Engineer: The target is a DUF2283 domain-containing protein from a Candidatus Pacearchaeota archaeon.

Target sequence: MIKNETFMYDKDLDRLMIFNKLKADEKVYGSVNILNLTLDITTKNRIANIEIRDISEYLKSIDKDPTILNNMNSAKISIVQVRGGFLIQIVLAGLNKIEKIPYTIPTEEKILITA

Starting nanobody, numbered sequentially along the chain: QVQLQESGGGLVQPGGSLRLSCIASGRTDIIAIMGWFRQVPGKERTFVSGITVYSGSTYYVNSVKGRFTISRDRAKNTVYLQMNSLKPEDTAVYYCAAYGYGGEDEYWGQGTQVTVSS

Co-folded model of the target and the binder:
């Protein structure tokens, strides 16, 4: 288990949790499972936490080196609304590397979500 | 301000079982993860198990996988640690911990002693 104030990574389960701080008067009201992601959604339509399952396998599938997961010093998310959904960009920073991992999330509903 | 109250520690023989409970009170709406750490005298606290409050994802240190089970009752703001097949090396003070969203805020209980001896 690797943990700091921005993330938690469980190597055996291959799961990465990325933390987002709540704003004032903001609460989490539920979770959504989409693809290999679990998103904690807030009362201000933000993602408070994101859990990523099978992250090392996903990295391999997009030709990224999964060993960054063993040497991370931060993990962050950003979100951009796009046509037909939103783009989550996960930024992993290690000793001498930064990896940017895109997830495009299709949605059939009008959902405004920010980071 | 979050307050954590542990219970369920005690003395048990090797191979036995215990169930720890941790009740959170106060601003429980800011808690993202609850879990357990343990501390042996003279050593640092070490992670044992954690669970995400809303999604229920579970995390374990390798030495307890298959023997310990973490669970939560979100309506009661309570986390449980079922400890089976206990070994002498599981002897420690077990602390309930809670981590807020953003990962910066951490809260600790007072600890409950677990002793495994023949």

Analyst: Every structure and binding effect here is a computer prediction, not a measurement.

Engineer: What does G103Y, in the binder's CDR3, do?

Analyst: It is predicted to be deleterious. The model cannot place the binder reliably with either glycine or tyrosine here, so contacts offer no explanation. The starting design remains the parent sequence.

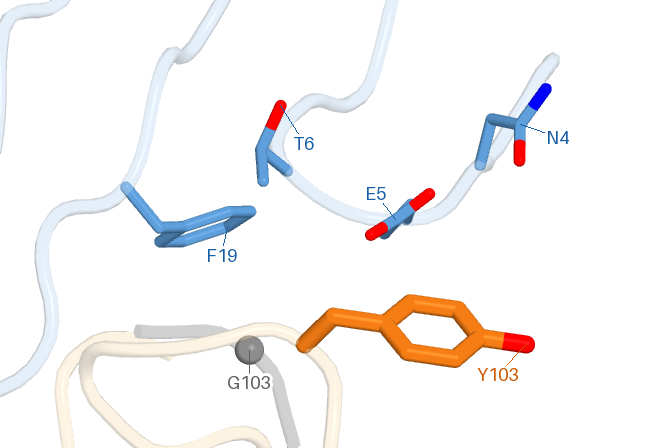
G103Y, with the old side chain in gray, the new one in orange, and target residues Asn4, Glu5, Thr6 and Phe19 in blue. Dashes in these pictures mark polar contacts in a single prediction; the description keeps to bonds found in a majority of the models.

Engineer: And G102F, next door?

Analyst: That variant is predicted to bind worse and is dropped. Its placement is just as uncertain, so the cause is unclear.

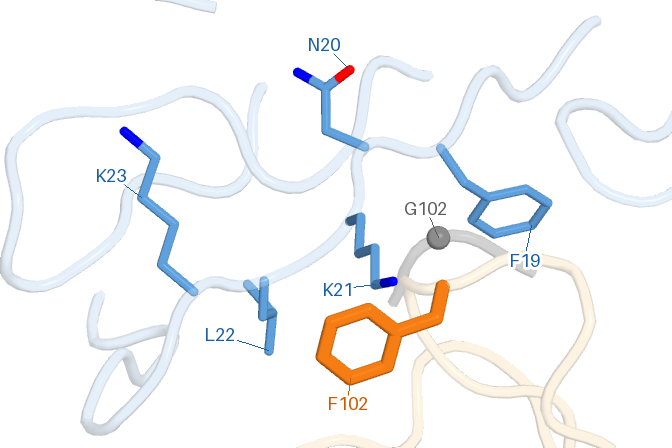
G102F with target residues Phe19 through Lys23.

Engineer: What about Y99K, also in CDR3?

Analyst: It is predicted to improve binding. A defined binding mode now emerges, with the binder's Lys99 resting against target Ile2 and hydrogen bonding to the backbone of target Lys3. A flexible chain ending in a hydrogen bond donor may suit this spot better than a rigid ring. Y99K enters the parent sequence.

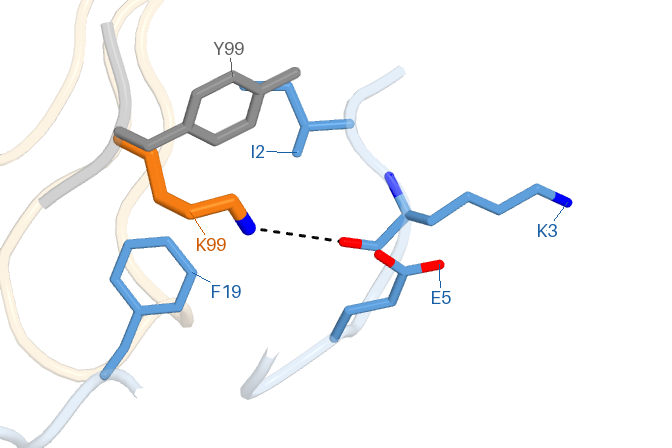
Y99K with target Ile2, Lys3, Glu5 and Phe19.

Engineer: How does S55A in CDR2 fare?

Analyst: Predicted affinity is higher, and the replacement is kept. The binder's Ser55 only grazes target Ser31, Thr38 and Glu51, and alanine still brushes the first two. Elsewhere, binder Tyr59 loses contact with target Met8. Shedding a hydroxyl that has no partner may help, but the contacts do not really account for the gain.

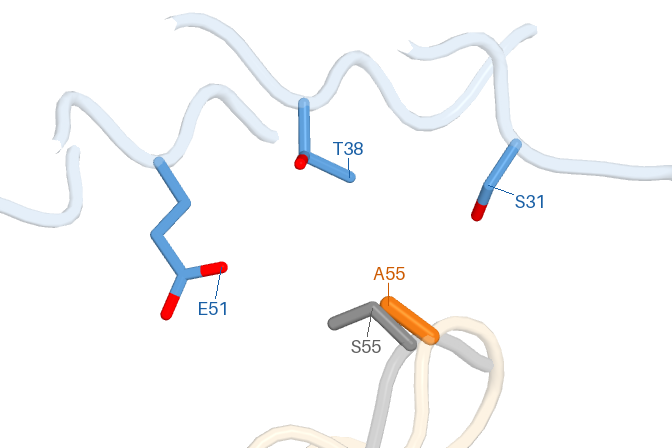
S55A with target Ser31, Thr38 and Glu51.

Engineer: What happens with Y54G, beside it?

Analyst: It is predicted to impair binding severely. The binder's Tyr54 lies against target Val28, Tyr29 and Gly30 and hydrogen bonds to the Val28 backbone. With glycine, no dependable binding mode remains, which suggests that this side chain helps anchor CDR2. The tyrosine stays.

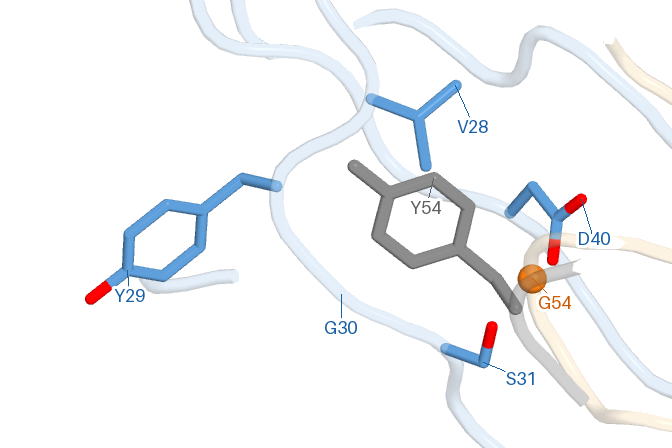
Y54G with target Val28, Tyr29, Gly30, Ser31 and Asp40.

Engineer: Suppose Y54R is paired with D105S in CDR3.

Analyst: The pair is predicted to bind far more weakly and is discarded. The binder's Asp105 has no consistent target partner, whereas its Tyr54 covers target Val28 through Gly30. With both replaced, the placement becomes unreliable. Losing the ring is the likelier cause, though this step cannot separate the two.

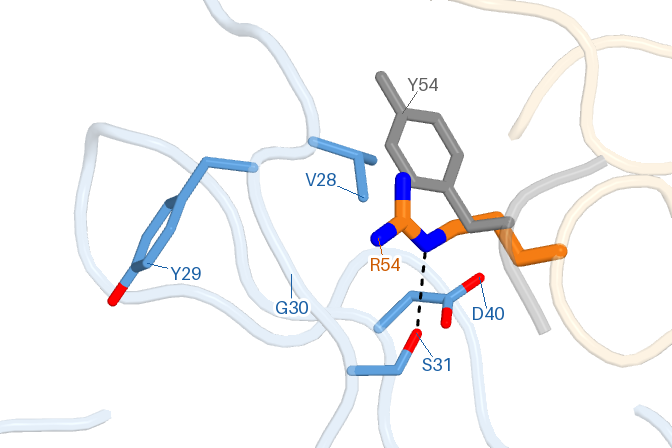
Y54R, from the pair with D105S, with target Val28 through Ser31 and Asp40.

Engineer: What does Y101H do in CDR3?

Analyst: Predicted affinity is lower. The binder's Tyr101 nestles among target Leu22, Val28, Asp40, Ala48 and Asn49 and hydrogen bonds to Asp40. Histidine keeps the nonpolar neighbors and hydrogen bonds to Asn49, but loses Asp40, while binder Tyr59 comes away from target Met17. The shorter side chain probably cannot reach the carboxylate. Tyr101 is retained.

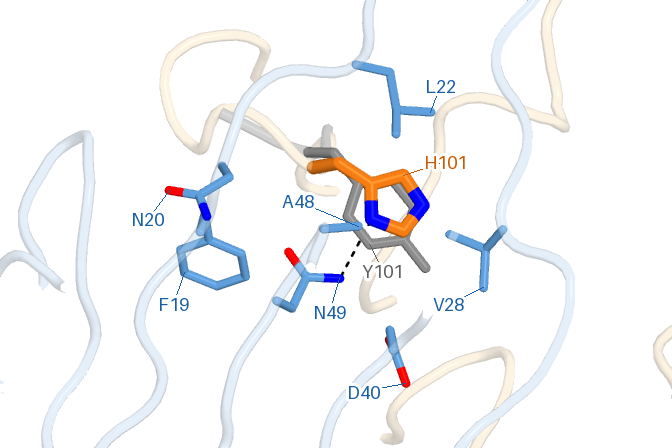
Y101H with target Phe19, Leu22, Val28, Asp40, Ala48 and Asn49.

Engineer: And E106D, further along that loop?

Analyst: It is predicted to be neutral. The binder's Glu106 has no lasting contact in this arrangement, and aspartate merely skims target Lys3 and Asn4. The charge is the same and little else changes, so the parent sequence keeps glutamate.

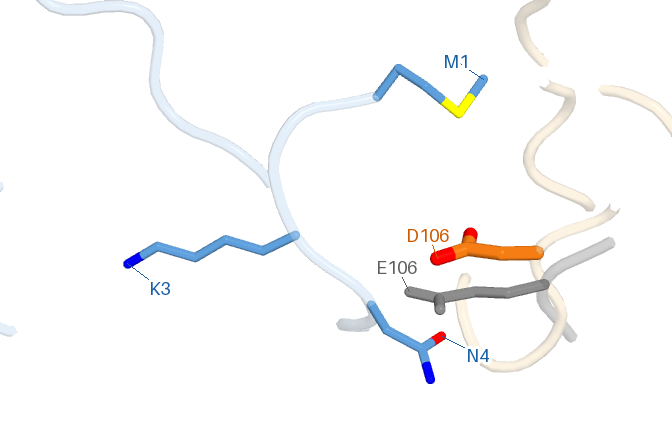
E106D with target Met1, Lys3 and Asn4.

Engineer: Does E104Q, in the same loop, matter?

Analyst: Predicted affinity is essentially unchanged. The binder's Glu104 makes glancing contact with target Glu5, Thr6 and Lys21, and glutamine does the same with target Asn4. The charge seems to count for little at this edge, and the replacement is not adopted.

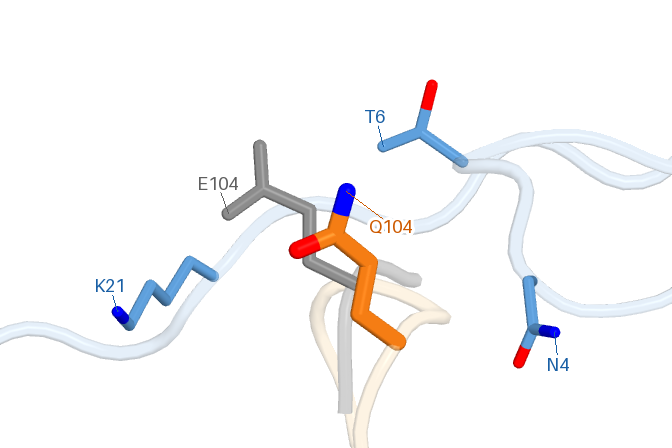
E104Q with target Asn4, Thr6 and Lys21.

Engineer: What about S57E in CDR2?

Analyst: It is predicted to impair binding. The binder's Ser57 hydrogen bonds to target Glu51. Glutamate gains a salt bridge with target Arg15, but gives up that hydrogen bond and presses a negative charge against Glu51. The repulsion plausibly outweighs the new pairing, so serine stays.

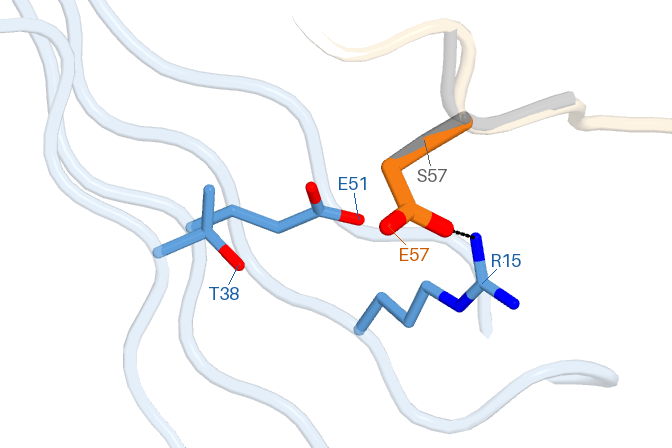
S57E with target Arg15, Thr38 and Glu51.

Engineer: What does Y54R do on its own?

Analyst: It is predicted to be strongly deleterious and is rejected. The tyrosine's hold on target Val28 through Gly30 gives way to an uncertain placement, so this replacement suffices for a large loss without D105S. A long, charged chain appears to be a poor substitute for a flat ring here.

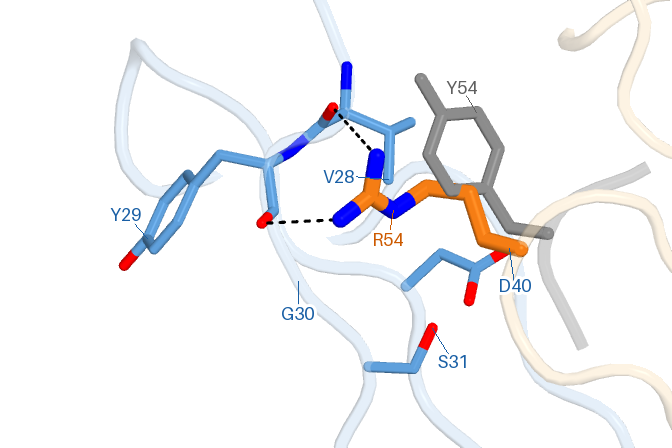
Y54R alone, with target Val28 through Ser31 and Asp40.

Engineer: How about I33L in CDR1 together with K99L?

Analyst: The variant is predicted to bind worse. In the current parent sequence, Ile33 and Lys99 both lean on target Phe19, and with leucines the model no longer settles on a binding mode. Altered shape or lost charge could be responsible, but neither replacement can be singled out. Both are dropped.

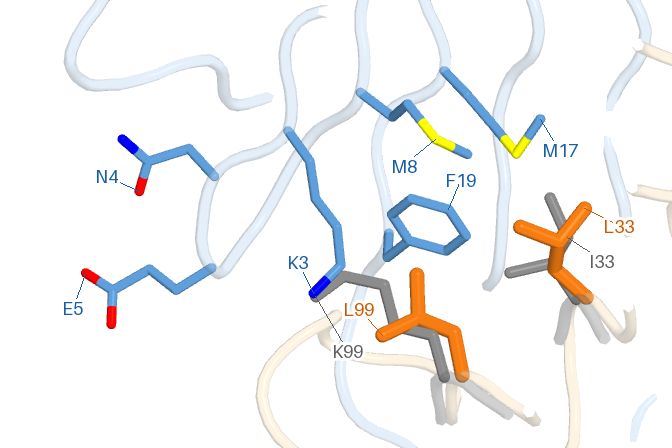
I33L and K99L with target Lys3, Glu5, Met8, Met17 and Phe19.

Engineer: And Y54F?

Analyst: It is predicted to bind about as well as the parent sequence, which stays as it is. Phenylalanine loses the hydrogen bond to the backbone of target Val28 but still covers Val28 through Gly30, and binder Tyr59 regains target Met8. Set beside glycine and arginine, this suggests that the ring matters and the hydroxyl is dispensable.

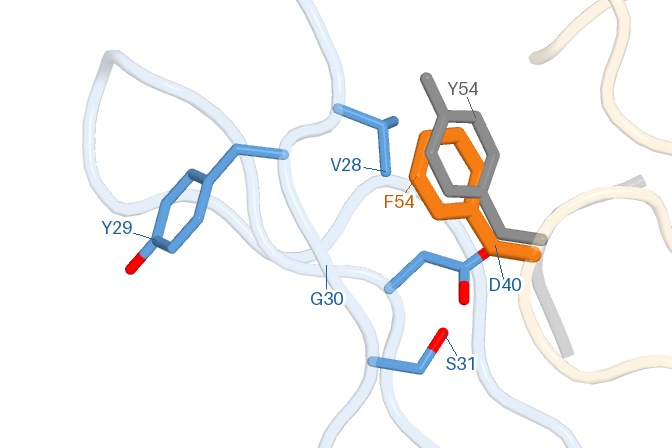
Y54F with target Val28 through Ser31 and Asp40.

Engineer: What comes of T52R in CDR2?

Analyst: It is predicted to bind far more tightly. The binder's Thr52 simply rests on target Met17. Arginine forms salt bridges with target Asp40 and Glu51, hydrogen bonds to Asn49 and lies against Thr38. Its reach and spread-out positive charge likely suit this acidic patch.

The binder also shifts, so its Ile33 leaves target Phe19, its Tyr54 leaves target Tyr29, and its Ser57 loses the hydrogen bond to target Glu51. The new network apparently more than compensates, and T52R is carried forward.

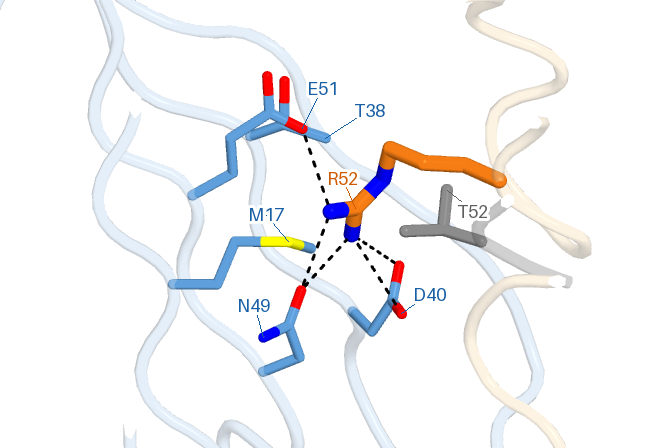
T52R with target Met17, Thr38, Asp40, Asn49 and Glu51.

Engineer: What if A32L in CDR1 comes with Y54H?

Analyst: Together they are predicted to be beneficial, and both join the parent sequence. The binder's Ala32 scarcely reaches target Phe19, while leucine fits against Met17, Phe19 and Asn49. Binder His54 keeps a ring on target Val28, as tyrosine does after the shift. Fuller coverage of the hydrophobic patch is a plausible reason, but neither replacement appears alone, so the credit belongs to the pair.

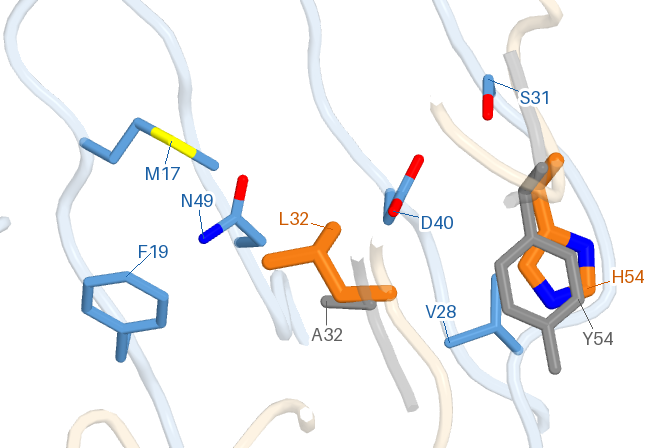
A32L and Y54H with target Met17, Phe19, Val28, Ser31, Asp40 and Asn49.

Engineer: And R52D combined with K99Q?

Analyst: Predicted affinity is much lower, and the pair is discarded. The binder's Arg52 bridges target Asp40 and Glu51, while its Lys99 lies on target Met8 and Phe19, near the like charge of target Lys3. The variant cannot be placed with confidence. Aspartate would face acidic residues and probably be repelled, though K99Q may contribute too.

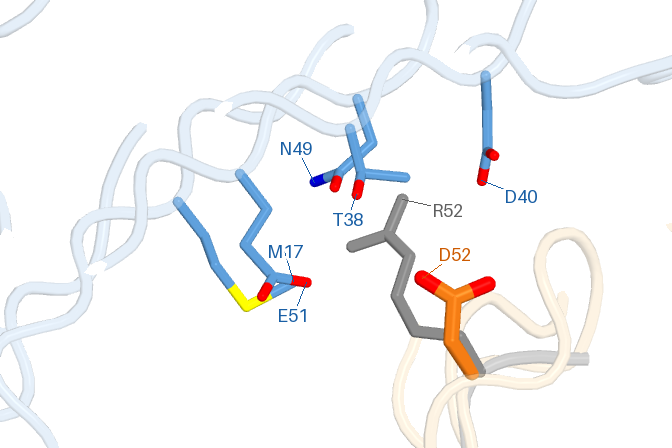
R52D, with the variant overlaid on the parent sequence's pose, beside target Met17, Thr38, Asp40, Asn49 and Glu51.

Engineer: What does I30S do in CDR1?

Analyst: It is predicted to be neutral and is not taken up. Isoleucine and serine alike make only faint contact with target Leu22, so this binder position seems peripheral.

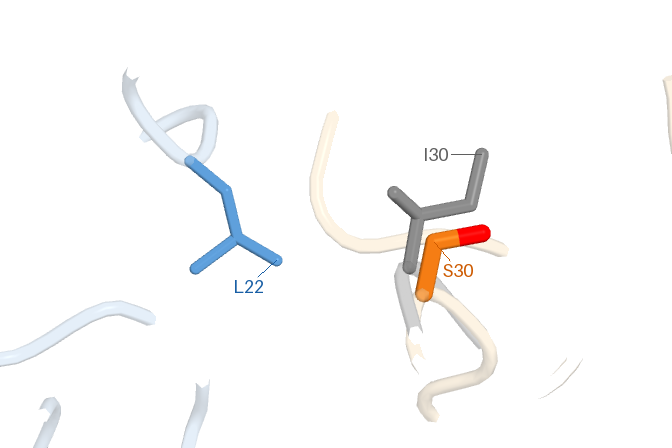
I30S with target Leu22.

Engineer: And I33Y, in the same loop?

Analyst: It is predicted to bind about equally well, so isoleucine stays. The binder's Ile33 now sits on target Met17. Tyrosine keeps that contact, lies against target Arg15 and hydrogen bonds to Arg15 and Glu51, while binder Tyr59 picks up target Arg53. The added contacts bring no clear gain, perhaps because the new hydrogen bonds only replace ones made with water.

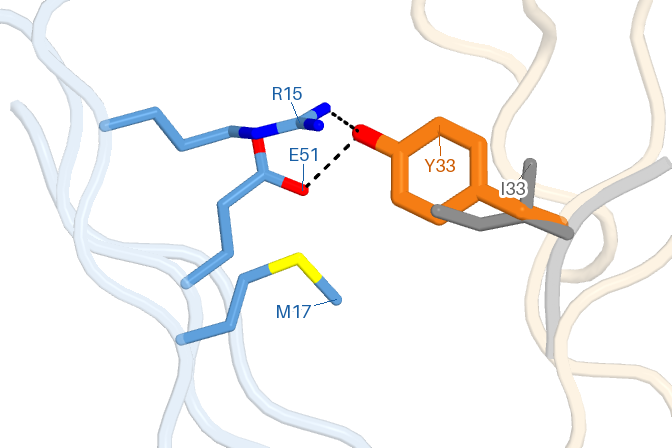
I33Y with target Arg15, Met17 and Glu51.

Engineer: Which design comes out best overall?

Analyst: The one carrying A32L, T52R, Y54H, S55A and Y99K. It is predicted to bind far better than the starting nanobody, with a confidently modelled interface.

Its sequence is: QVQLQESGGGLVQPGGSLRLSCIASGRTDIILIMGWFRQVPGKERTFVSGIRVHAGSTYYVNSVKGRFTISRDRAKNTVYLQMNSLKPEDTAVYYCAAKGYGGEDEYWGQGTQVTVSS

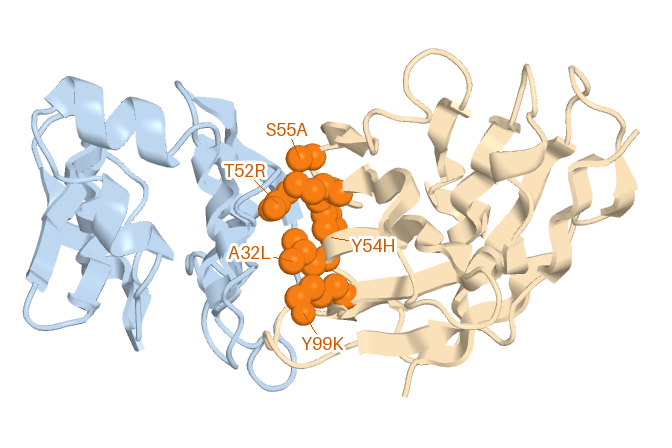
The whole final complex, with the target in pale blue, the binder in pale orange and the side chains that differ from the start as orange spheres.

Engineer: So what does this target want from a binder?

Analyst: The predictions favor a long, positive side chain at binder position 52, where arginine pairs with target Asp40 and Glu51. Binder Tyr101 and Tyr59 add hydrogen bonds to Asp40 and Glu51 respectively, and Tyr101 also covers target Leu22, Val28 and Ala48.

Around that polar center, they favor nonpolar contact with target Met8, Met17 and Phe19, supplied between them by binder Leu32, Ile33 and the chain of Lys99, which does better than tyrosine there. Binder position 54 suits an aromatic ring against target Val28, and position 55 a small alanine, whose backbone hydrogen bonds to target Ser31. Binder positions 30, 104 and 106 tolerate the replacements tried, although the last two are tested before the shift, and in the final model Glu104 touches target Glu5 and Glu106 pairs with target Lys3.

The predictions disfavor acidic side chains facing target Asp40 and Glu51, glycine or arginine at binder position 54, and histidine in place of binder Tyr101. With less structural support, they also disfavor swapping the starting CDR3 glycines for large aromatic residues.